# Side-chain changes in a minibinder against Paenibacillus xylanase A

The site on endo-1,4-beta-xylanase A from Paenibacillus posed a problem of mixed chemistry. Leucine, isoleucine and tyrosine side chains lay among charged groups and exposed backbone, spread over helices and loops. A binder had to cover the nonpolar patches without stripping water from polar groups for which it offered no partner.

Target sequence: MHNPVEFEDVSSHWAKDAINDMGSRMIVSGIDDKNYKPNREITRAEFAAIIVRALGLSAEPGESSFSDVGDSDWFCKYINTAAKYGIISGYDDGNFKPYNKLTREQAMAIISRAMDITGLDTALKEDEIAVLFSGYADSEAILNYAKDGVGACLKAGIISGRGDGKIAPKENITRAEIAVIIKNLLKKSGLI

Starting binder, 92 residues: NLINKMLEKEVEELLEEIKELMKEIVEIYKRDGNSKEGAELQRRAAKIKKMYFKLLSAKVSPEEKRRRLKKIIRMAKKLIKDMKKFIKRMNQ

All structures and outcomes here were predicted by a model rather than measured, and real binding may differ.

The starting binder met the target with its first two helices and the loop between them. From helix 1, Y29 lay against target T118 and L191 and hydrogen-bonded to the backbone of target L55. From helix 2, A39, Q42 and R43 gathered around target I117, while K49 and K50 formed salt bridges with target D121 and D116, respectively. Each mutant was made from the best design so far, called the template, and compared with it.

## K30->L

The change K30->L, in helix 1, made the modelled interaction much weaker. The lysine had rested against target G190, but with leucine the binder could not be placed reliably, leaving no new contacts to read. This position may have needed a polar side chain that was comfortable in water. The template kept K30.

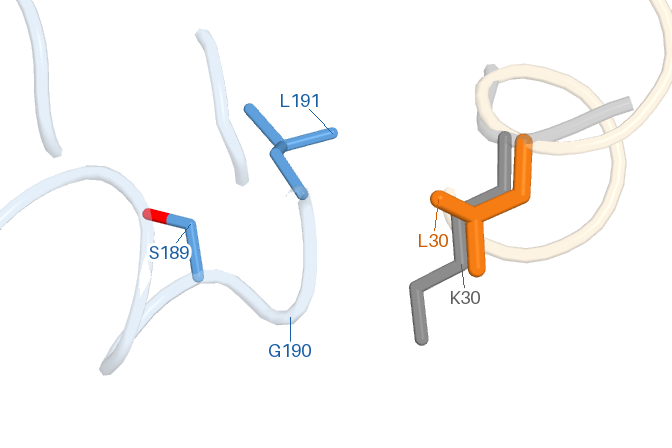
K30->L laid onto the template's pose near target S189, G190 and L191, with the old side chain in gray, the new one in orange and target residues in blue. Each close-up shows one of several predicted models, with close polar atoms joined by dashes; some don't hold up in repeat predictions, and the text doesn't count them.

## R43->Q

R43->Q, in helix 2, gave a better predicted binder. Arginine had only packed against target I117; glutamine kept that contact and added a hydrogen bond to the backbone of target Y85. A smaller, uncharged side chain probably suited this largely nonpolar spot, although the new bond's contribution could not be separated from those of size and charge. This mutant became the template.

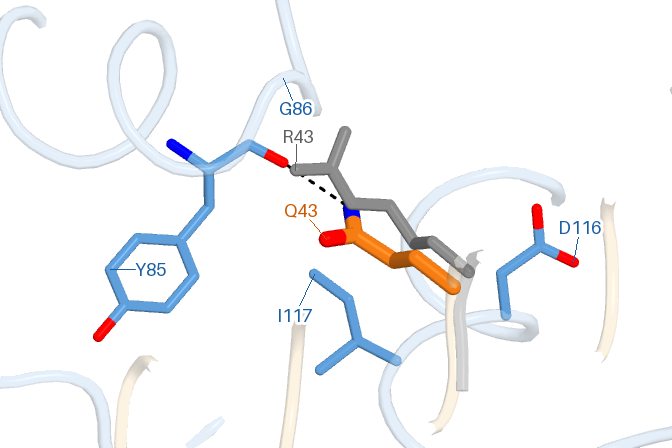
R43->Q beside target Y85, G86, D116 and I117.

## Q43->D

The predicted effect of Q43->D was strongly negative. Where glutamine had engaged target Y85 and I117, aspartate yielded no dependable arrangement of the complex. A short carboxylate would likely be costly to bury against isoleucine, could not donate a hydrogen bond, and might be repelled by nearby target D116. Q43 stayed.

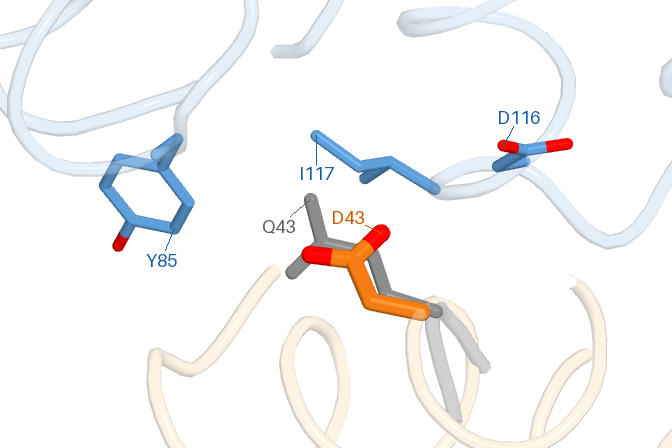
Q43->D overlaid on the template's pose, with target Y85, D116 and I117.

## K36->Y

With K36->Y, near the start of helix 2, the modelled interaction became stronger. Both side chains lay against target K84 and Y85, but the mutant also made a backbone hydrogen bond to Y85. The aromatic ring plausibly offered a broader packing surface, and removing a positive charge beside target K84 may have helped too. Y36 was carried forward.

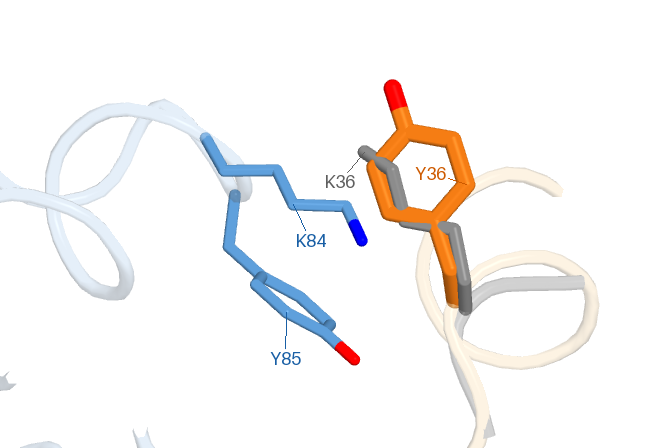
K36->Y next to target K84 and Y85.

## M22->K

M22->K, in helix 1, had a positive predicted effect and entered the template. Methionine and lysine each rested on target G119, so the contacts did not explain the gain. Lysine could take over such a contact because most of its side chain is hydrocarbon, with the charge confined to the tip.

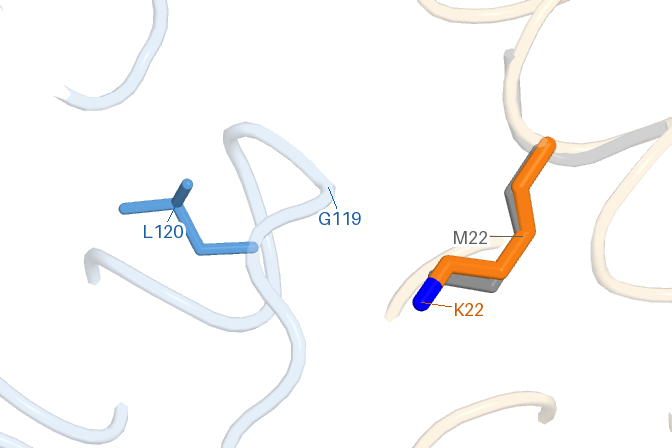
M22->K beside target G119 and L120.

## F53->Y

F53->Y, farther along helix 2, left the modelled interaction about the same. Either ring lay across target A123, L124 and K125. The added hydroxyl found no hydrogen-bond partner on the target, suggesting that the shared ring did the work. The template retained F53.

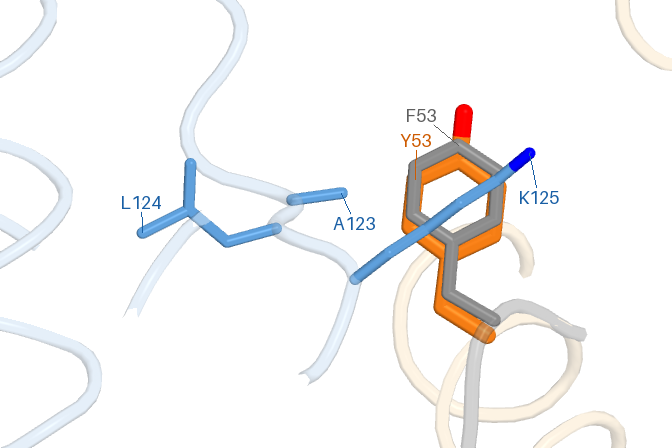
F53->Y against target A123, L124 and K125.

## Q43->F, A46->H and S57->H

The mutant combining Q43->F, A46->H and S57->H, all in helix 2, was a much poorer predicted binder. In the template, Q43 had contacted target Y85 and I117, A46 had sat against target D116, and S57 had only grazed target E126. No trustworthy pose emerged for the mutant.

Each change introduced a ring, so crowding was a reasonable suspicion, and phenylalanine also lacked glutamine's hydrogen-bonding amide. The loss could not be assigned to any one change, and none was kept.

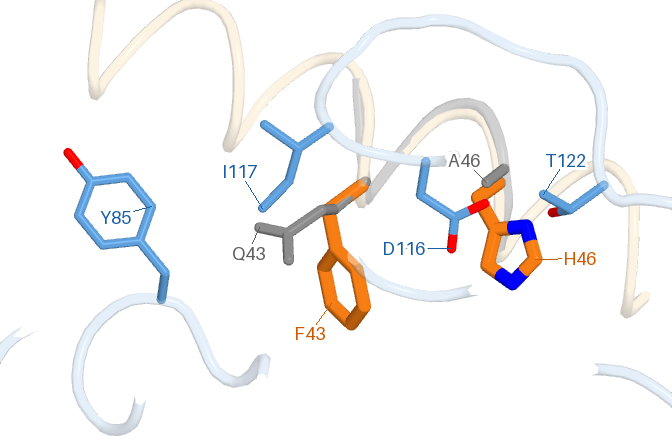
Q43->F and A46->H superimposed on the template's pose, with target Y85, D116, I117 and T122.

## Y36->A, A46->M and L56->F

Together, Y36->A, A46->M and L56->F made the modelled interaction far weaker. At the start of helix 2, alanine still touched target Y85 but lost the backbone hydrogen bond and the contact with target K84. Methionine at 46 reached beyond target D116 to D121, T122 and A123. Phenylalanine at 56 settled against target K125, which leucine had scarcely reached.

Wider contact at two positions therefore did not ensure a better design. Losing the tyrosine ring may have been costly, or methionine may have intruded on polar groups around the target loop; this mutant could not distinguish the two. The template was unchanged.

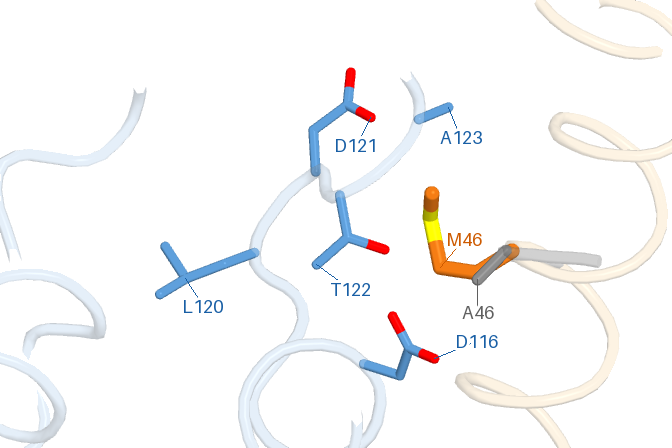
A46->M among target D116, L120, D121, T122 and A123.

## K49->E

Reversing a charge in helix 2 with K49->E had a large negative predicted effect. Lysine had packed against target D121 and A123 and formed a salt bridge with D121. Glutamate lost those contacts and put a negative charge close to the same aspartate. Turning attraction into repulsion was the likely cause, and K49 was retained.

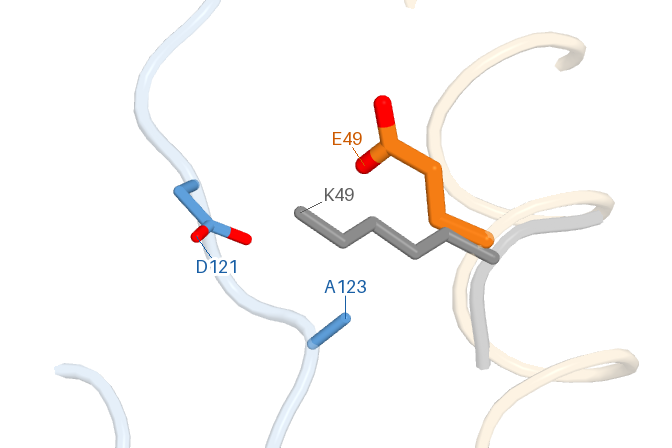
K49->E near target D121 and A123.

## E40->K

The helix 2 change E40->K produced a better predicted binder. Neither residue held a consistent contact with the target, and the backbone hydrogen bond from binder Y36 to target Y85 disappeared, so direct contacts did not account for the result. A more positive binder might have been a better long-range match for the site's acidic residues, but that remained conjecture. K40 joined the template.

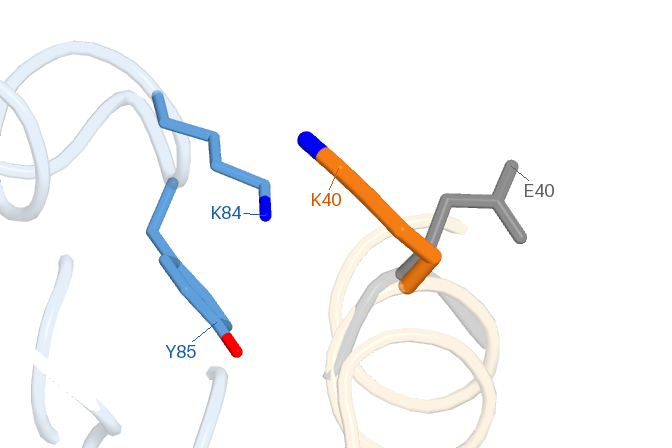
E40->K with target K84 and Y85.

## K71->R

The predicted effect of K71->R was roughly neutral. This position lay in helix 3, where neither side chain engaged the target steadily, and the change preserved the positive charge. A salt bridge appeared elsewhere, between binder K54 and target D148, without a clear benefit. The template kept K71.

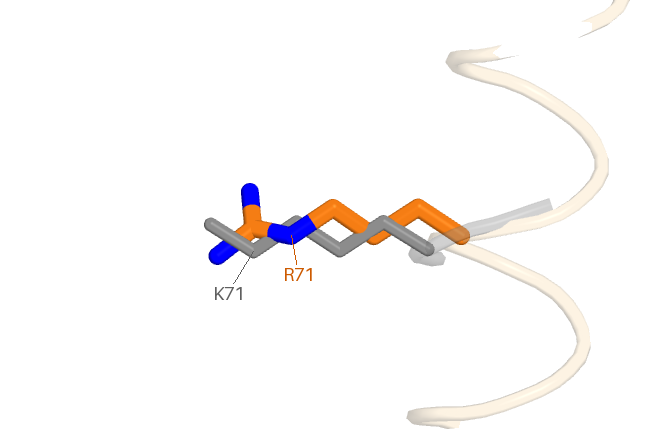
K71->R, with no target residue close enough to be drawn.

## F53->Y with K40 in the template

Repeated on the template that now carried K40, F53->Y gave neither a better nor a poorer predicted binder. Tyrosine again covered target A123, L124 and K125 just as phenylalanine had. This stretch of target loop seemed indifferent to the hydroxyl, and the change was not adopted.

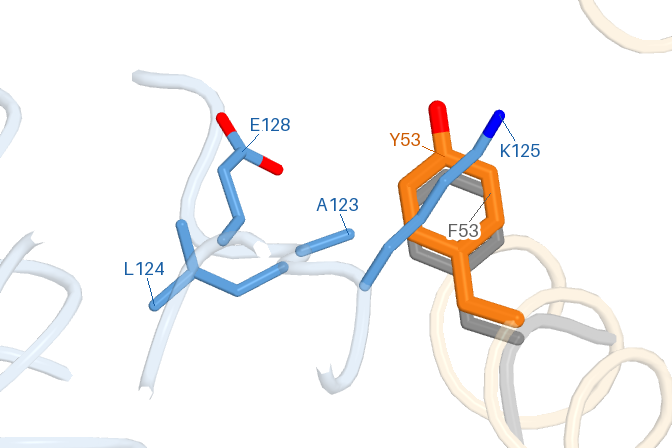
F53->Y beside target A123, L124, K125 and E128.

## Q42->W

The modelled interaction became much weaker with Q42->W in helix 2. Glutamine had touched target I117, whereas tryptophan spread over I117, T118 and G119. Meanwhile binder Y29 lost its packing against target T118, which suggested that the bulky indole had taken space from a useful neighbour. The salt bridge between binder K54 and target D148 appeared again but did not rescue the mutant. Q42 stayed.

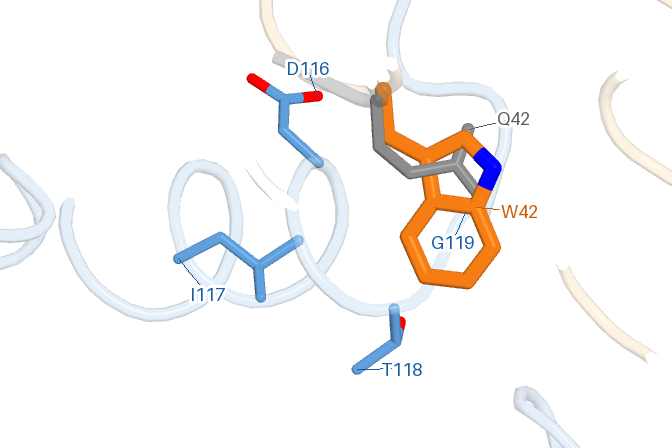
Q42->W alongside target D116, I117, T118 and G119.

## K30->H

K30->H made little difference to the modelled interaction. Histidine kept lysine's contact with target G190, extended to L191 and hydrogen-bonded to the backbone of target S189, yet these additions brought no net gain. Set beside the large loss with leucine, the result supported a preference for a polar side chain here, though not necessarily a fully charged one. The template continued with K30.

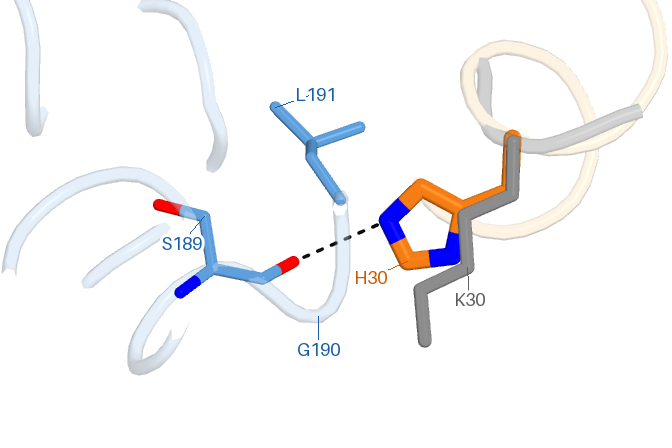
K30->H next to target S189, G190 and L191.

## K22->I

The K22->I mutant was about as good a predicted binder as the template. Isoleucine rested on target G119 as lysine had, and binder Y29 gained a contact with target I117. Since a nonpolar residue could stand in for lysine, positive charge alone was an unlikely explanation for the earlier gain over methionine. K22 remained.

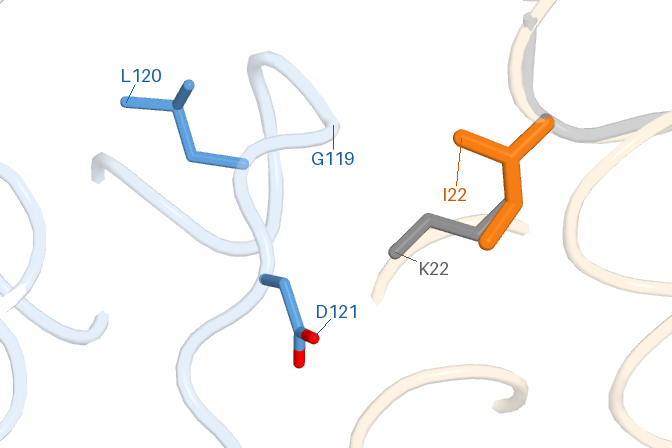
K22->I near target G119, L120 and D121.

## V26->L, N34->I and F53->Y

The combination of V26->L, N34->I and F53->Y made the modelled interaction stronger. In helix 1, valine had only brushed target T118, G119 and S189, while the longer leucine packed against target L191. In the binder's loop, asparagine had touched target L57 alone, whereas isoleucine reached L55, L57 and I117. Tyrosine at 53 kept the ring's contacts with target A123, L124 and K125.

Neighbouring contacts shifted too. Binder Y29 moved its hydrogen bond from the backbone of target L55 to that of I117 and no longer lay on target L191, and binder K30 left target G190. Binder K22 gained a hydrogen bond to the backbone of target G119, and binder Y36 recovered its backbone hydrogen bond to target Y85.

Because F53->Y alone had twice been neutral, improved nonpolar packing by L26, I34 or both was the likelier source of the gain, though neither was tested separately. All three changes were carried forward.

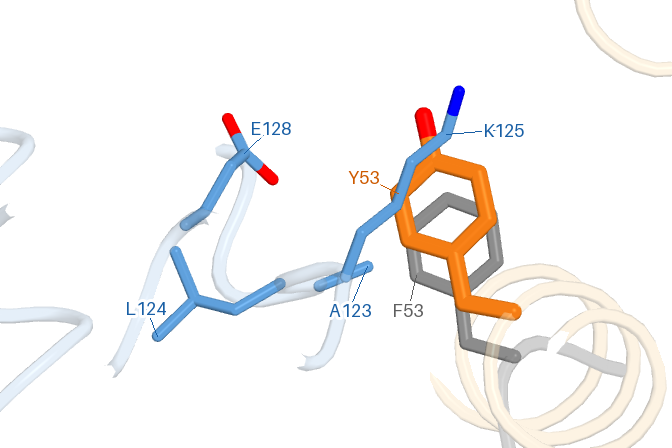
F53->Y, one of the three changes, with target A123, L124, K125 and E128.

## Q43->V

Q43->V had essentially no predicted effect. Valine gave up the hydrogen bond to the backbone of target Y85, kept the contact with target I117 and added one with D116. That bond thus appeared dispensable, or at least replaceable by packing. Modest size and lack of charge, which glutamine and valine share, best fitted all the results at this position. The template kept Q43.

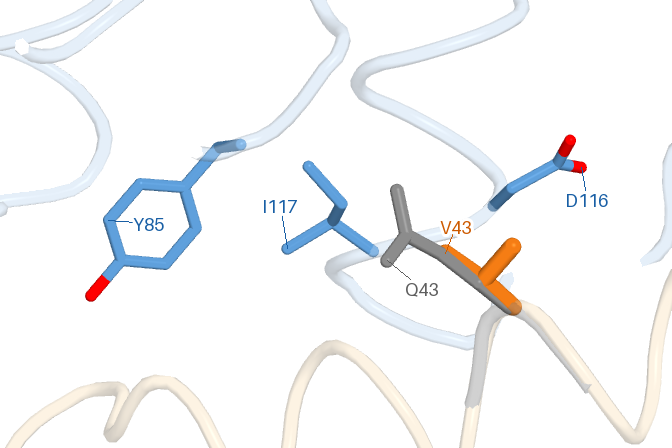
Q43->V beside target Y85, D116 and I117.

## The final design

The best design overall was the mutant that introduced V26->L, N34->I and F53->Y on top of R43->Q, K36->Y, M22->K and E40->K. It was a far better predicted binder than the start, and its interface was modelled with confidence.

Final sequence: NLINKMLEKEVEELLEEIKELKKEILEIYKRDGISYEGAKLQQRAAKIKKMYYKLLSAKVSPEEKRRRLKKIIRMAKKLIKDMKKFIKRMNQ

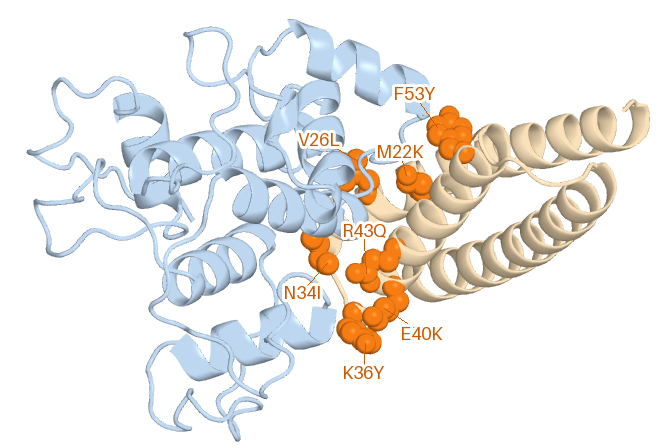
The whole final complex, with the target in pale blue, the binder in pale orange and the side chains that differ from the start as orange spheres.

## What the predictions favored

The predictions favored close but uncrowded packing around target I117, supplied by binder A39, Q42 and a modest, uncharged residue at 43, either glutamine or valine. Binder Y29 covered target T118 and bonded to the backbone of I117. Aliphatic residues at binder 26 and 34, tested only together, met target L191, L55 and L57. Tyrosine was preferred at binder 36, against target K84 and Y85, while either phenylalanine or tyrosine served at 53, along target A123 to K125.

The target's acidic groups were matched by positive charge. Binder K49 paired with target D121, and binder K50, which was never varied, paired with target D116. Lysine was also preferred to glutamate at binder 40, despite making no lasting contact. Binder position 22 accepted lysine or isoleucine, and position 30 accepted lysine or histidine.

The predictions argued against an acid at binder 43 or 49, leucine at 30 and tryptophan at 42. Larger residues at 46 appeared only in much poorer predicted binders that carried other changes too, so alanine remained the cautious choice there. Extra contacts were not enough by themselves, particularly when the side chain making them appeared to displace a neighbour.